# A nanobody against a Rhizobium VbhA domain protein

The starting design was a 125-residue nanobody that sat against a largely helical surface of the antitoxin VbhA domain-containing protein from Rhizobium sp. NFR07, mainly through its CDR3 loop.

Target sequence: MTQERRRAVFETILKKTEERGDKFEDDPGFRASVEEWITGTIEISDLWERYRALCRMRQSAKAVIRSKLK

Starting nanobody: QVQLVESGGGSVQAGGSLRLSCAASGNISKIKAMGWFRQGPGKEREGVASINRSSGSTYYTDSVKGRFTISQDNAKNTIYLQMNSLKPEDTAMYFCAGLDLDINLLYYEFAIDYWGRGTQVTVSS

Co-folded model of the target and the binder:
């Protein structure tokens, strides 16, 4: 998939997310990873794994906050 | 405006089979790919299987290859997951997902447009 095609896919994802009234992931590190994917520095499987890592970090932070509030 | 409704979940013994269904309604032109994710107890959500509506192309995570089959009936706007040779490790809430892009949905979890509420599958030893 070309850089041009990857950018078009990402712009479509942003547009459809906005049209639903939702917010696309705005974490700066993940947004930088999307640009790396667009330029071909990483592949879609790497971008997917970075998203998974972000989700794990968020779940760990929630668990710590919840335990401190008890 | 898309609604995804799963059905067919239940309890079964190891080695058994189940068939899940996910019916799409509303503005179905906004769905180019459909598939299944699952989340087991204490586990993170993972992709299971995906199908592209126009091409019929299918994709599977490695742990279900040869045991699960995804299929579609586009006249009914429904996909199915035939689950054979079930294992206790397959115990999870199974979620239907829809994507307004004709690509392998399993790699684009961050971009999924529509989610169902889920149907529980429990496999006992």
């Amino acid at each position: 998939m070309t850089q041009e095609r990857r950018r078009a896919v990402f712009e479509t994802i942003l547009k459809k997310t906005e049209e639903r009234g939702d917010k696309f992931e705005d974490d700066p590190g993940f947004r930088a990873s999307v640009e790396e994917w667009i330029t071909g520095t990483i592949e879609i499987s790497d971008l997917w794994e970075r998203y998974r890592a972000l989700c794990r970090m968020r779940q760990s932070a929630k668990a710590v906050i919840r335990s401190k509030l008890k | 405006q898309v609604q995804l409704v799963e059905s067919g979940g239940g309890s079964v013994q190891a080695g058994g089979s189940l068939r899940l269904s996910c019916a799409a309604s509303g503005n179905i032109s906004k769905i180019k790919a459909m598939g299944w994710f699952r989340q087991g107890p204490g586990k993170e959500r993972e992709g299971v299987a995906s199908i592209n509506r126009s091409s019929g192309s299918t994709y599977y995570t490695d742990s279900v290859k040869g045991r699960f089959t995804i299929s579609q009936d586009n006249a009914k706007n429904t996909i199915y997951l035939q689950m054979n040779s079930l294992k206790p490790e397959d115990t999870a809430m199974y979620f239907c997902a829809g994507l307004d892009l004709d690509i392998n949905l399993l790699y684009y979890e961050f971009a999924i447009d529509y989610w169902g509420r889920g149907t529980q599958v429990t496999v006992s030893s």

Residues are numbered sequentially along each chain, not by an antibody scheme. In CDR3, F110 nestled among the target's F24, F30, I44, L47 and Y51, while Y107 and Y108 rested on target I44, and L101 lay against target T12, I13 and K16. Salt bridges joined the nanobody's D113 to target K16 and R20, E109 to target R52, framework E44 to target R52 and R56, and K30 of CDR1 to target E19.

All structures and outcomes described here were predicted by computation, and none was checked by experiment. Each candidate was made from the incumbent, the best design so far, and compared with it.

## Y107H

Y107H ranked lower than the starting design. The tyrosine had covered the target's I44 and S45, whereas histidine reached only I44. Although the nanobody's E109 and F110 gained contact with target W48, the smaller, more polar ring probably made a poorer cover for this patch.

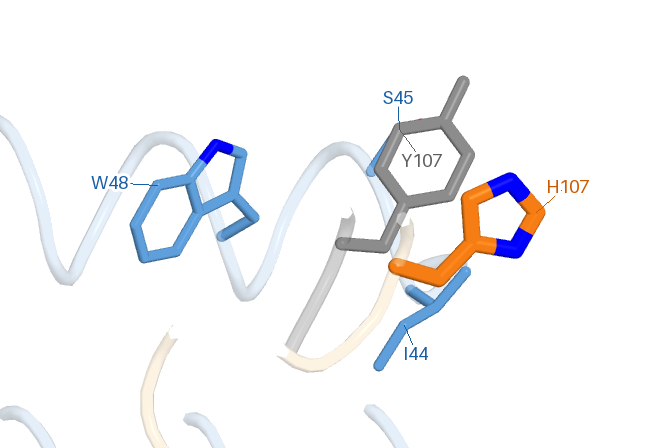
Y107H beside target I44, S45 and W48, with the old side chain in gray, the new one in orange and target residues in blue. Throughout, dashed lines are the polar contacts of just the one model drawn; a bond that most other predictions lack is treated as absent in the text.

## L106I

The predicted effect of L106I was negative. Leucine had grazed the target's W48, and isoleucine kept no consistent contact. The nanobody's I103 gained target V9, but its E44, L101 and F110 lost packing against target R56, K16 and F30, respectively. Moving the side-chain branch closer to the backbone may have unsettled this version of the loop.

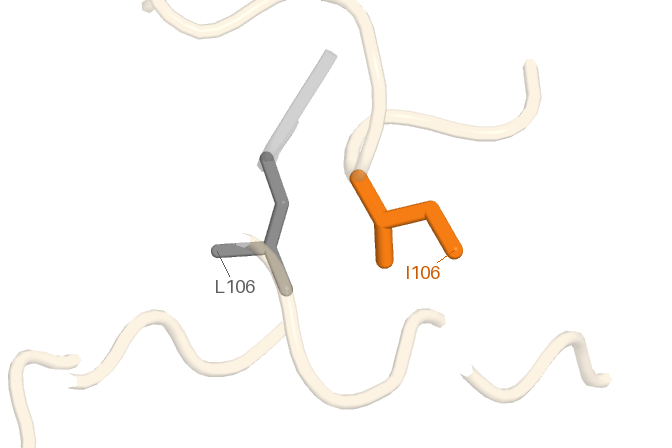
L106I in close-up, with no target residue near enough to draw.

## D100N

D100N ranked far lower. The CDR3 aspartate had only brushed the target's K16, yet with asparagine the nanobody could not be placed reliably. Losing a negative charge near a lysine may have mattered in this design, but so light a contact does not explain the size of the drop.

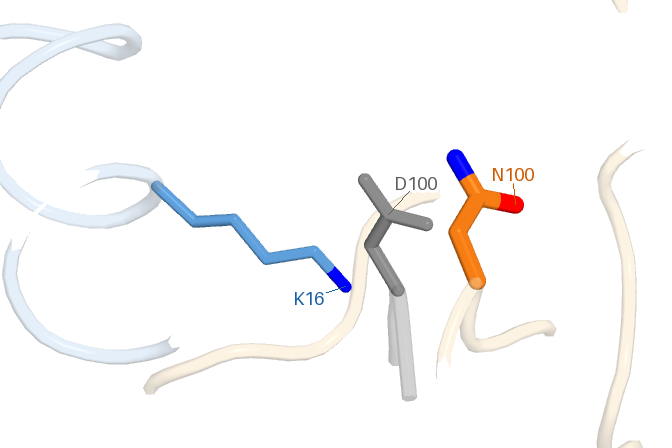
D100N shown with target K16.

## N104E

N104E ranked higher and became the incumbent. Neither asparagine nor glutamate at this CDR3 position touched the target consistently, and the only other change was that the nanobody's Y114 left target R20. The contacts do not account for the gain, though added negative charge might suit a site rich in arginine and lysine.

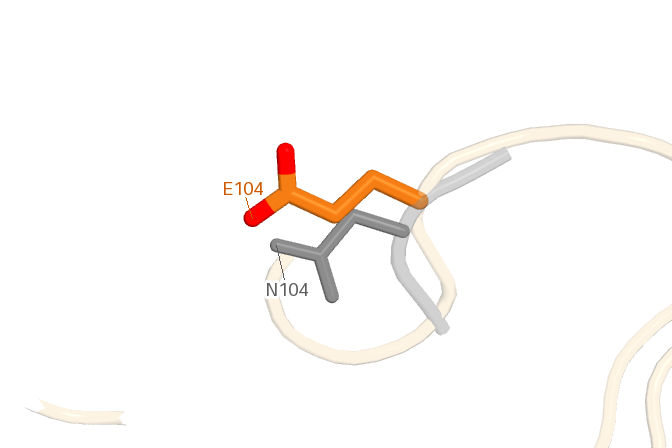
N104E in close-up, with no target residue within drawing range.

## E109G

For E109G the predicted effect was positive, and the mutation was carried forward with N104E. In the incumbent, E109 had merely skimmed the target's W48, Y51 and R52, without its original salt bridge. Glycine kept a light touch on W48, and the neighboring F110 now pressed against that tryptophan. Removing the side chain plausibly let the loop settle closer, outweighing the loss of A111's backbone hydrogen bond to target K16 and D113's packing against target R20.

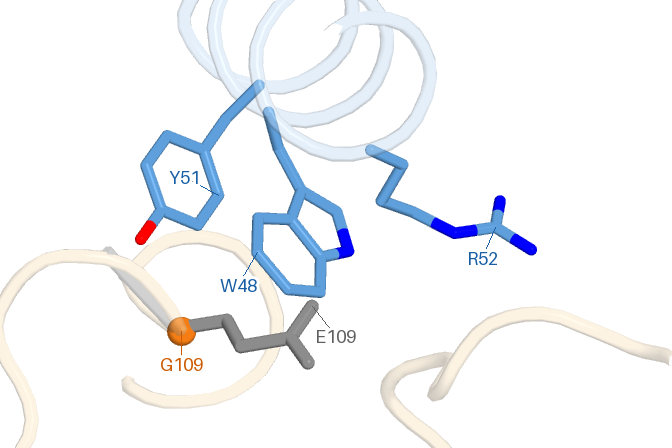
E109G with target W48, Y51 and R52.

## Y108F

The Y108F candidate ranked lower. Tyrosine had rested on the target's I44, while phenylalanine also reached I13 and W37, and the nanobody's D100 gained a backbone hydrogen bond to target K16. These broader contacts do not explain the decline. The tyrosine hydroxyl may have been useful at a partly exposed edge.

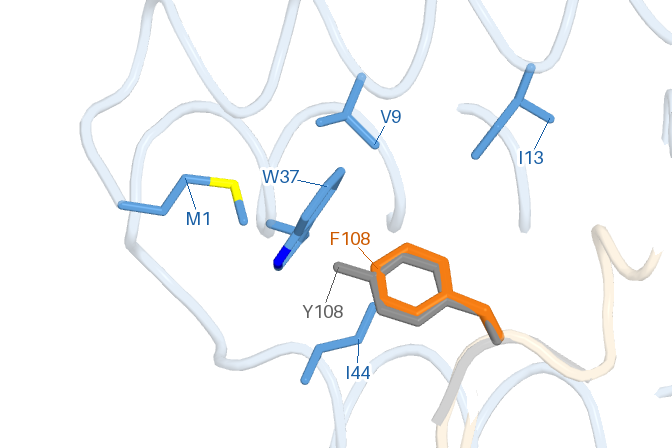
Y108F among target M1, V9, I13, W37 and I44.

## Y108R

Y108R had a strongly negative predicted effect. The tyrosine's contact with target I44 gave way to a complex with no dependable arrangement. A flexible, charged side chain was probably a poor substitute for a ring on this hydrophobic surface, especially as phenylalanine had cost less.

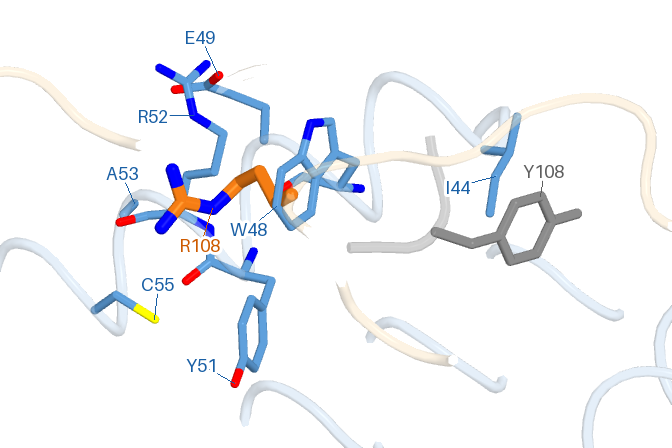
Y108R laid onto the earlier design's pose, with target residues including I44, W48, Y51 and R52.

## L106E

With L106E, the design ranked much lower. Glutamate touched the target's W48 as lightly as leucine had, but the nanobody as a whole shifted position. This suggests that residue 106 helped to shape or seat CDR3, a role that a charged side chain filled badly.

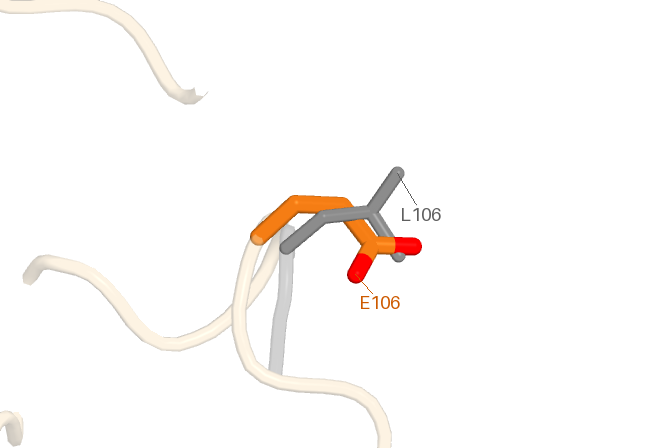
L106E in close-up, with no target residue close enough to appear.

## G109P

The predicted effect of G109P was large and negative. Glycine had sat lightly against the target's W48, and proline left the nanobody's placement uncertain. Proline restricts backbone angles and lacks an amide hydrogen, so it may have prevented the loop shape that presented F110 to the target.

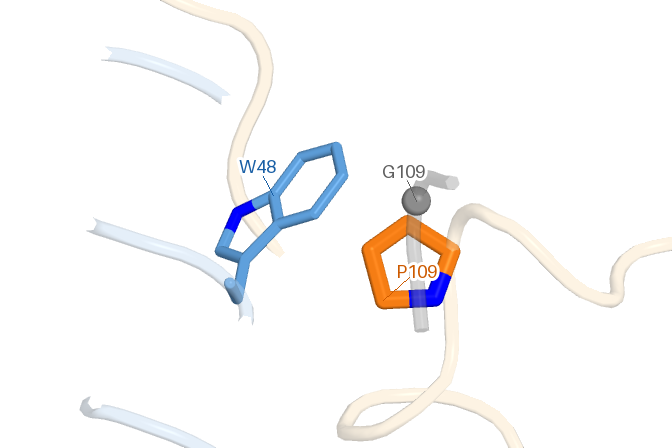
G109P next to target W48.

## G109F

G109F ranked far below the incumbent. The new ring lay against the target's W48 and Y51, making more contact than glycine had, but the nanobody's F110 lost W48. The two phenylalanines apparently competed for the same surface. Together with the glutamate and proline results, this suggested that position 109 worked best when small and flexible.

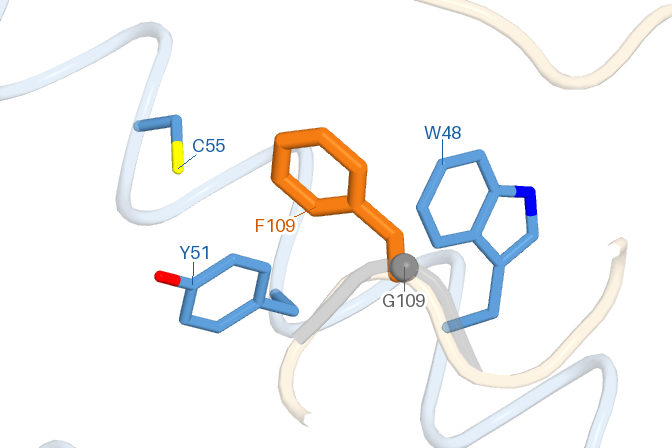
G109F with target W48, Y51 and C55.

## Y107R

Y107R produced a large negative predicted effect. By this stage the tyrosine spanned the target's I44, S45 and W48, and arginine retained only I44. The nanobody's D113 regained packing against target R20, to little avail. As with histidine, the likely cost was the loss of a broad aromatic face against this helix.

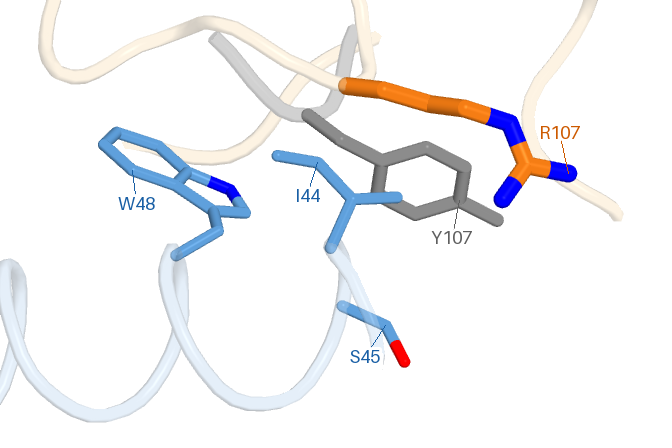
Y107R facing target I44, S45 and W48.

## L106I with N104E+E109G

Made on the N104E+E109G incumbent, L106I ranked higher and was kept. Where leucine had only grazed the target's W48, residue 106 now formed a backbone hydrogen bond to it. The framework's K43 and E44 also gained backbone hydrogen bonds to target Q59, suggesting that the whole nanobody had seated differently by a small amount. The same mutation had ranked lower in the starting design, so its value depended on the surrounding loop, although which of the intervening mutations mattered was not isolated.

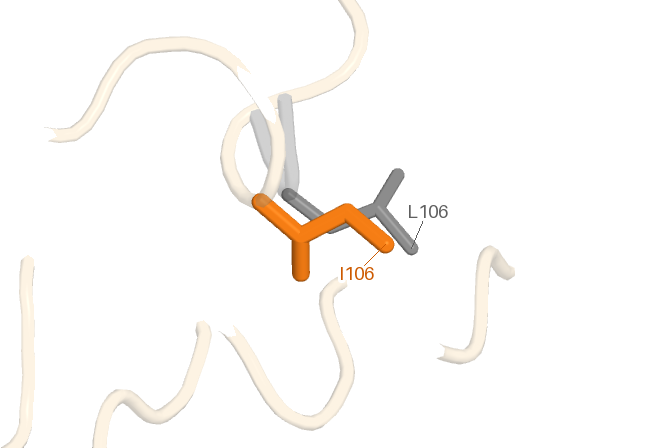
L106I in the N104E+E109G design, with no target residue near enough to draw.

## Y107I

Y107I ranked far lower than the new incumbent. Tyrosine had bridged the target's I44, S45 and W48, but with isoleucine no reliable complex emerged. Hydrophobicity alone was evidently insufficient, and all the replacements at this position pointed to a need for tyrosine's large, flat side chain.

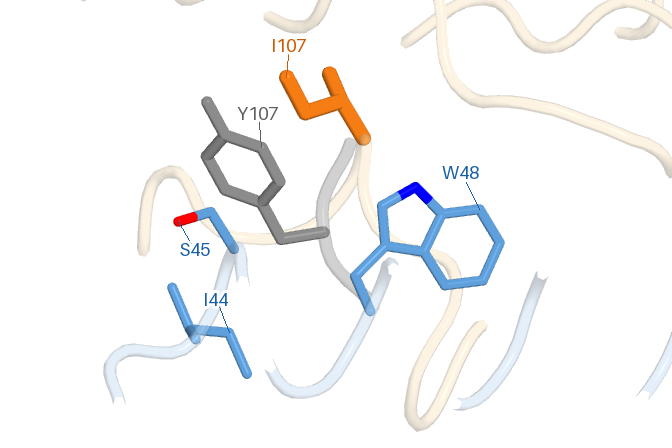
Y107I laid onto the earlier design's pose, beside target I44, S45 and W48.

## F110L

For F110L, the predicted effect was strongly negative. Phenylalanine had contacted the target's F24, F30, L47, W48 and Y51, and leucine no longer reached L47 or W48. The backbone hydrogen bonds from the nanobody's I106 to target W48, and from K43 and E44 to target Q59, also disappeared. Underfilling this aromatic pocket seemed to loosen the interface well beyond it.

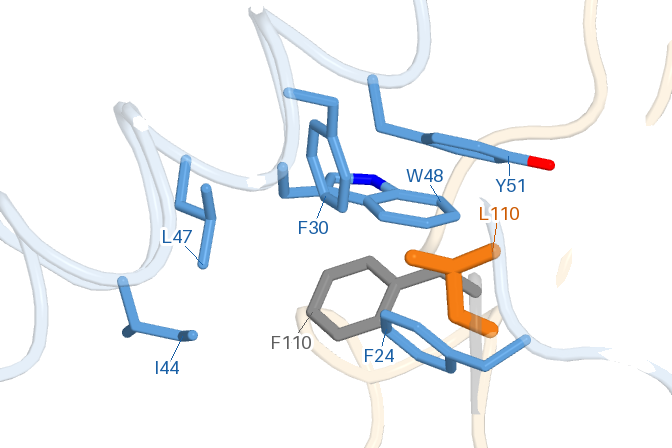
F110L among target F24, F30, I44, L47, W48 and Y51.

## D100N with N104E+L106I+E109G

In this background, D100N ranked about level with the incumbent and was not adopted. Aspartate had lain against the target's K16. Asparagine made no lasting contact, but the nanobody's A111 recovered its backbone hydrogen bond to that lysine. Given the steep drop in the starting design, the altered interface may have depended less on this charge.

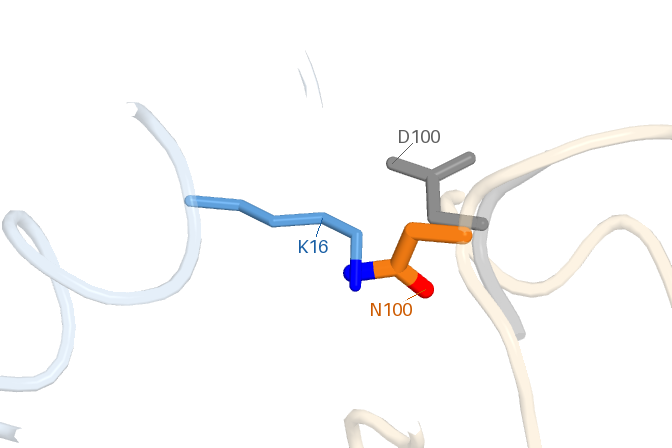
D100N in the N104E+L106I+E109G design, shown with target K16.

## I106F

I106F ranked much lower. Isoleucine's backbone hydrogen bond to the target's W48 was lost, and phenylalanine made only a glancing contact there. The bulky ring probably disturbed the local loop shape. Like the glutamate result, this favored a medium-sized aliphatic residue at position 106.

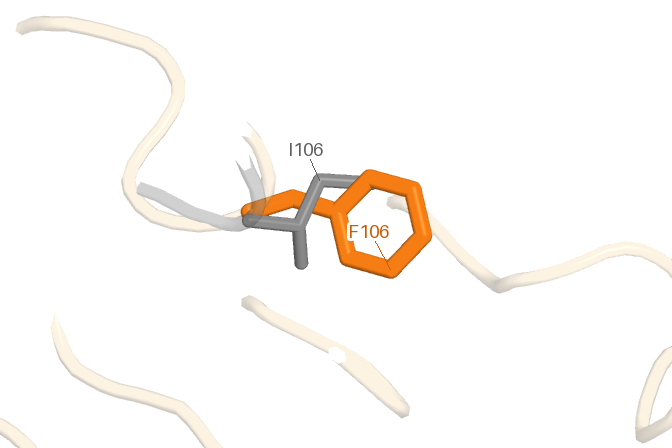
I106F in close-up, with no target residue within drawing range.

## The final design

The best design overall was N104E+L106I+E109G. It ranked far higher than the start, and its interface was predicted with confidence.

Final nanobody: QVQLVESGGGSVQAGGSLRLSCAASGNISKIKAMGWFRQGPGKEREGVASINRSSGSTYYTDSVKGRFTISQDNAKNTIYLQMNSLKPEDTAMYFCAGLDLDIELIYYGFAIDYWGRGTQVTVSS

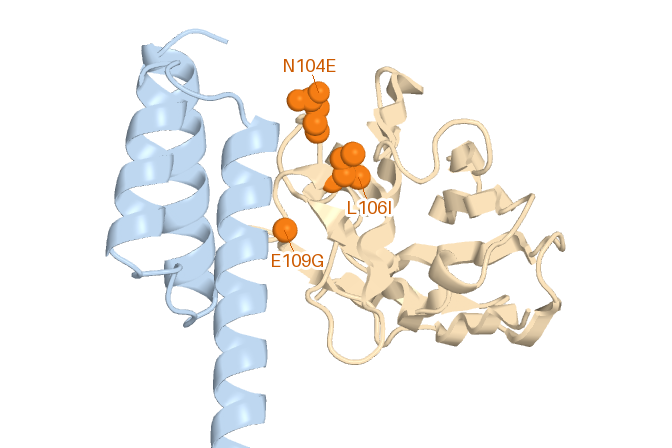
The whole final complex, with the target in pale blue, the nanobody in pale orange and the side chains of N104E+L106I+E109G as orange spheres.

## What this target wants from a binder

The predictions favored an aromatic core in CDR3. Position 110 needed phenylalanine to fill the pocket of target F24, F30, L47, W48 and Y51. Position 107 needed tyrosine across target I44, S45 and W48. Tyrosine was also preferred at 108, where in the final design it contacted target I13, W37 and I44. The residues supporting this core appeared to matter through loop shape, with glycine favored at 109 and, once N104E+E109G was present, isoleucine at 106.

Acidic residues met the target's basic rim. The nanobody's D113 paired with target K16 and R20, E44 with target R52 and R56, and E46 with target R52, although none was tested by mutation. Glutamate was favored at 104 without direct contact, and aspartate at 100 was the safer choice across backgrounds.

The predictions argued against smaller or positively charged replacements for the aromatic residues, proline or bulk at 109, and glutamate or phenylalanine at 106. Extra contacts alone did not make a design rank higher, and a mutation's predicted effect could change once its neighbors had changed.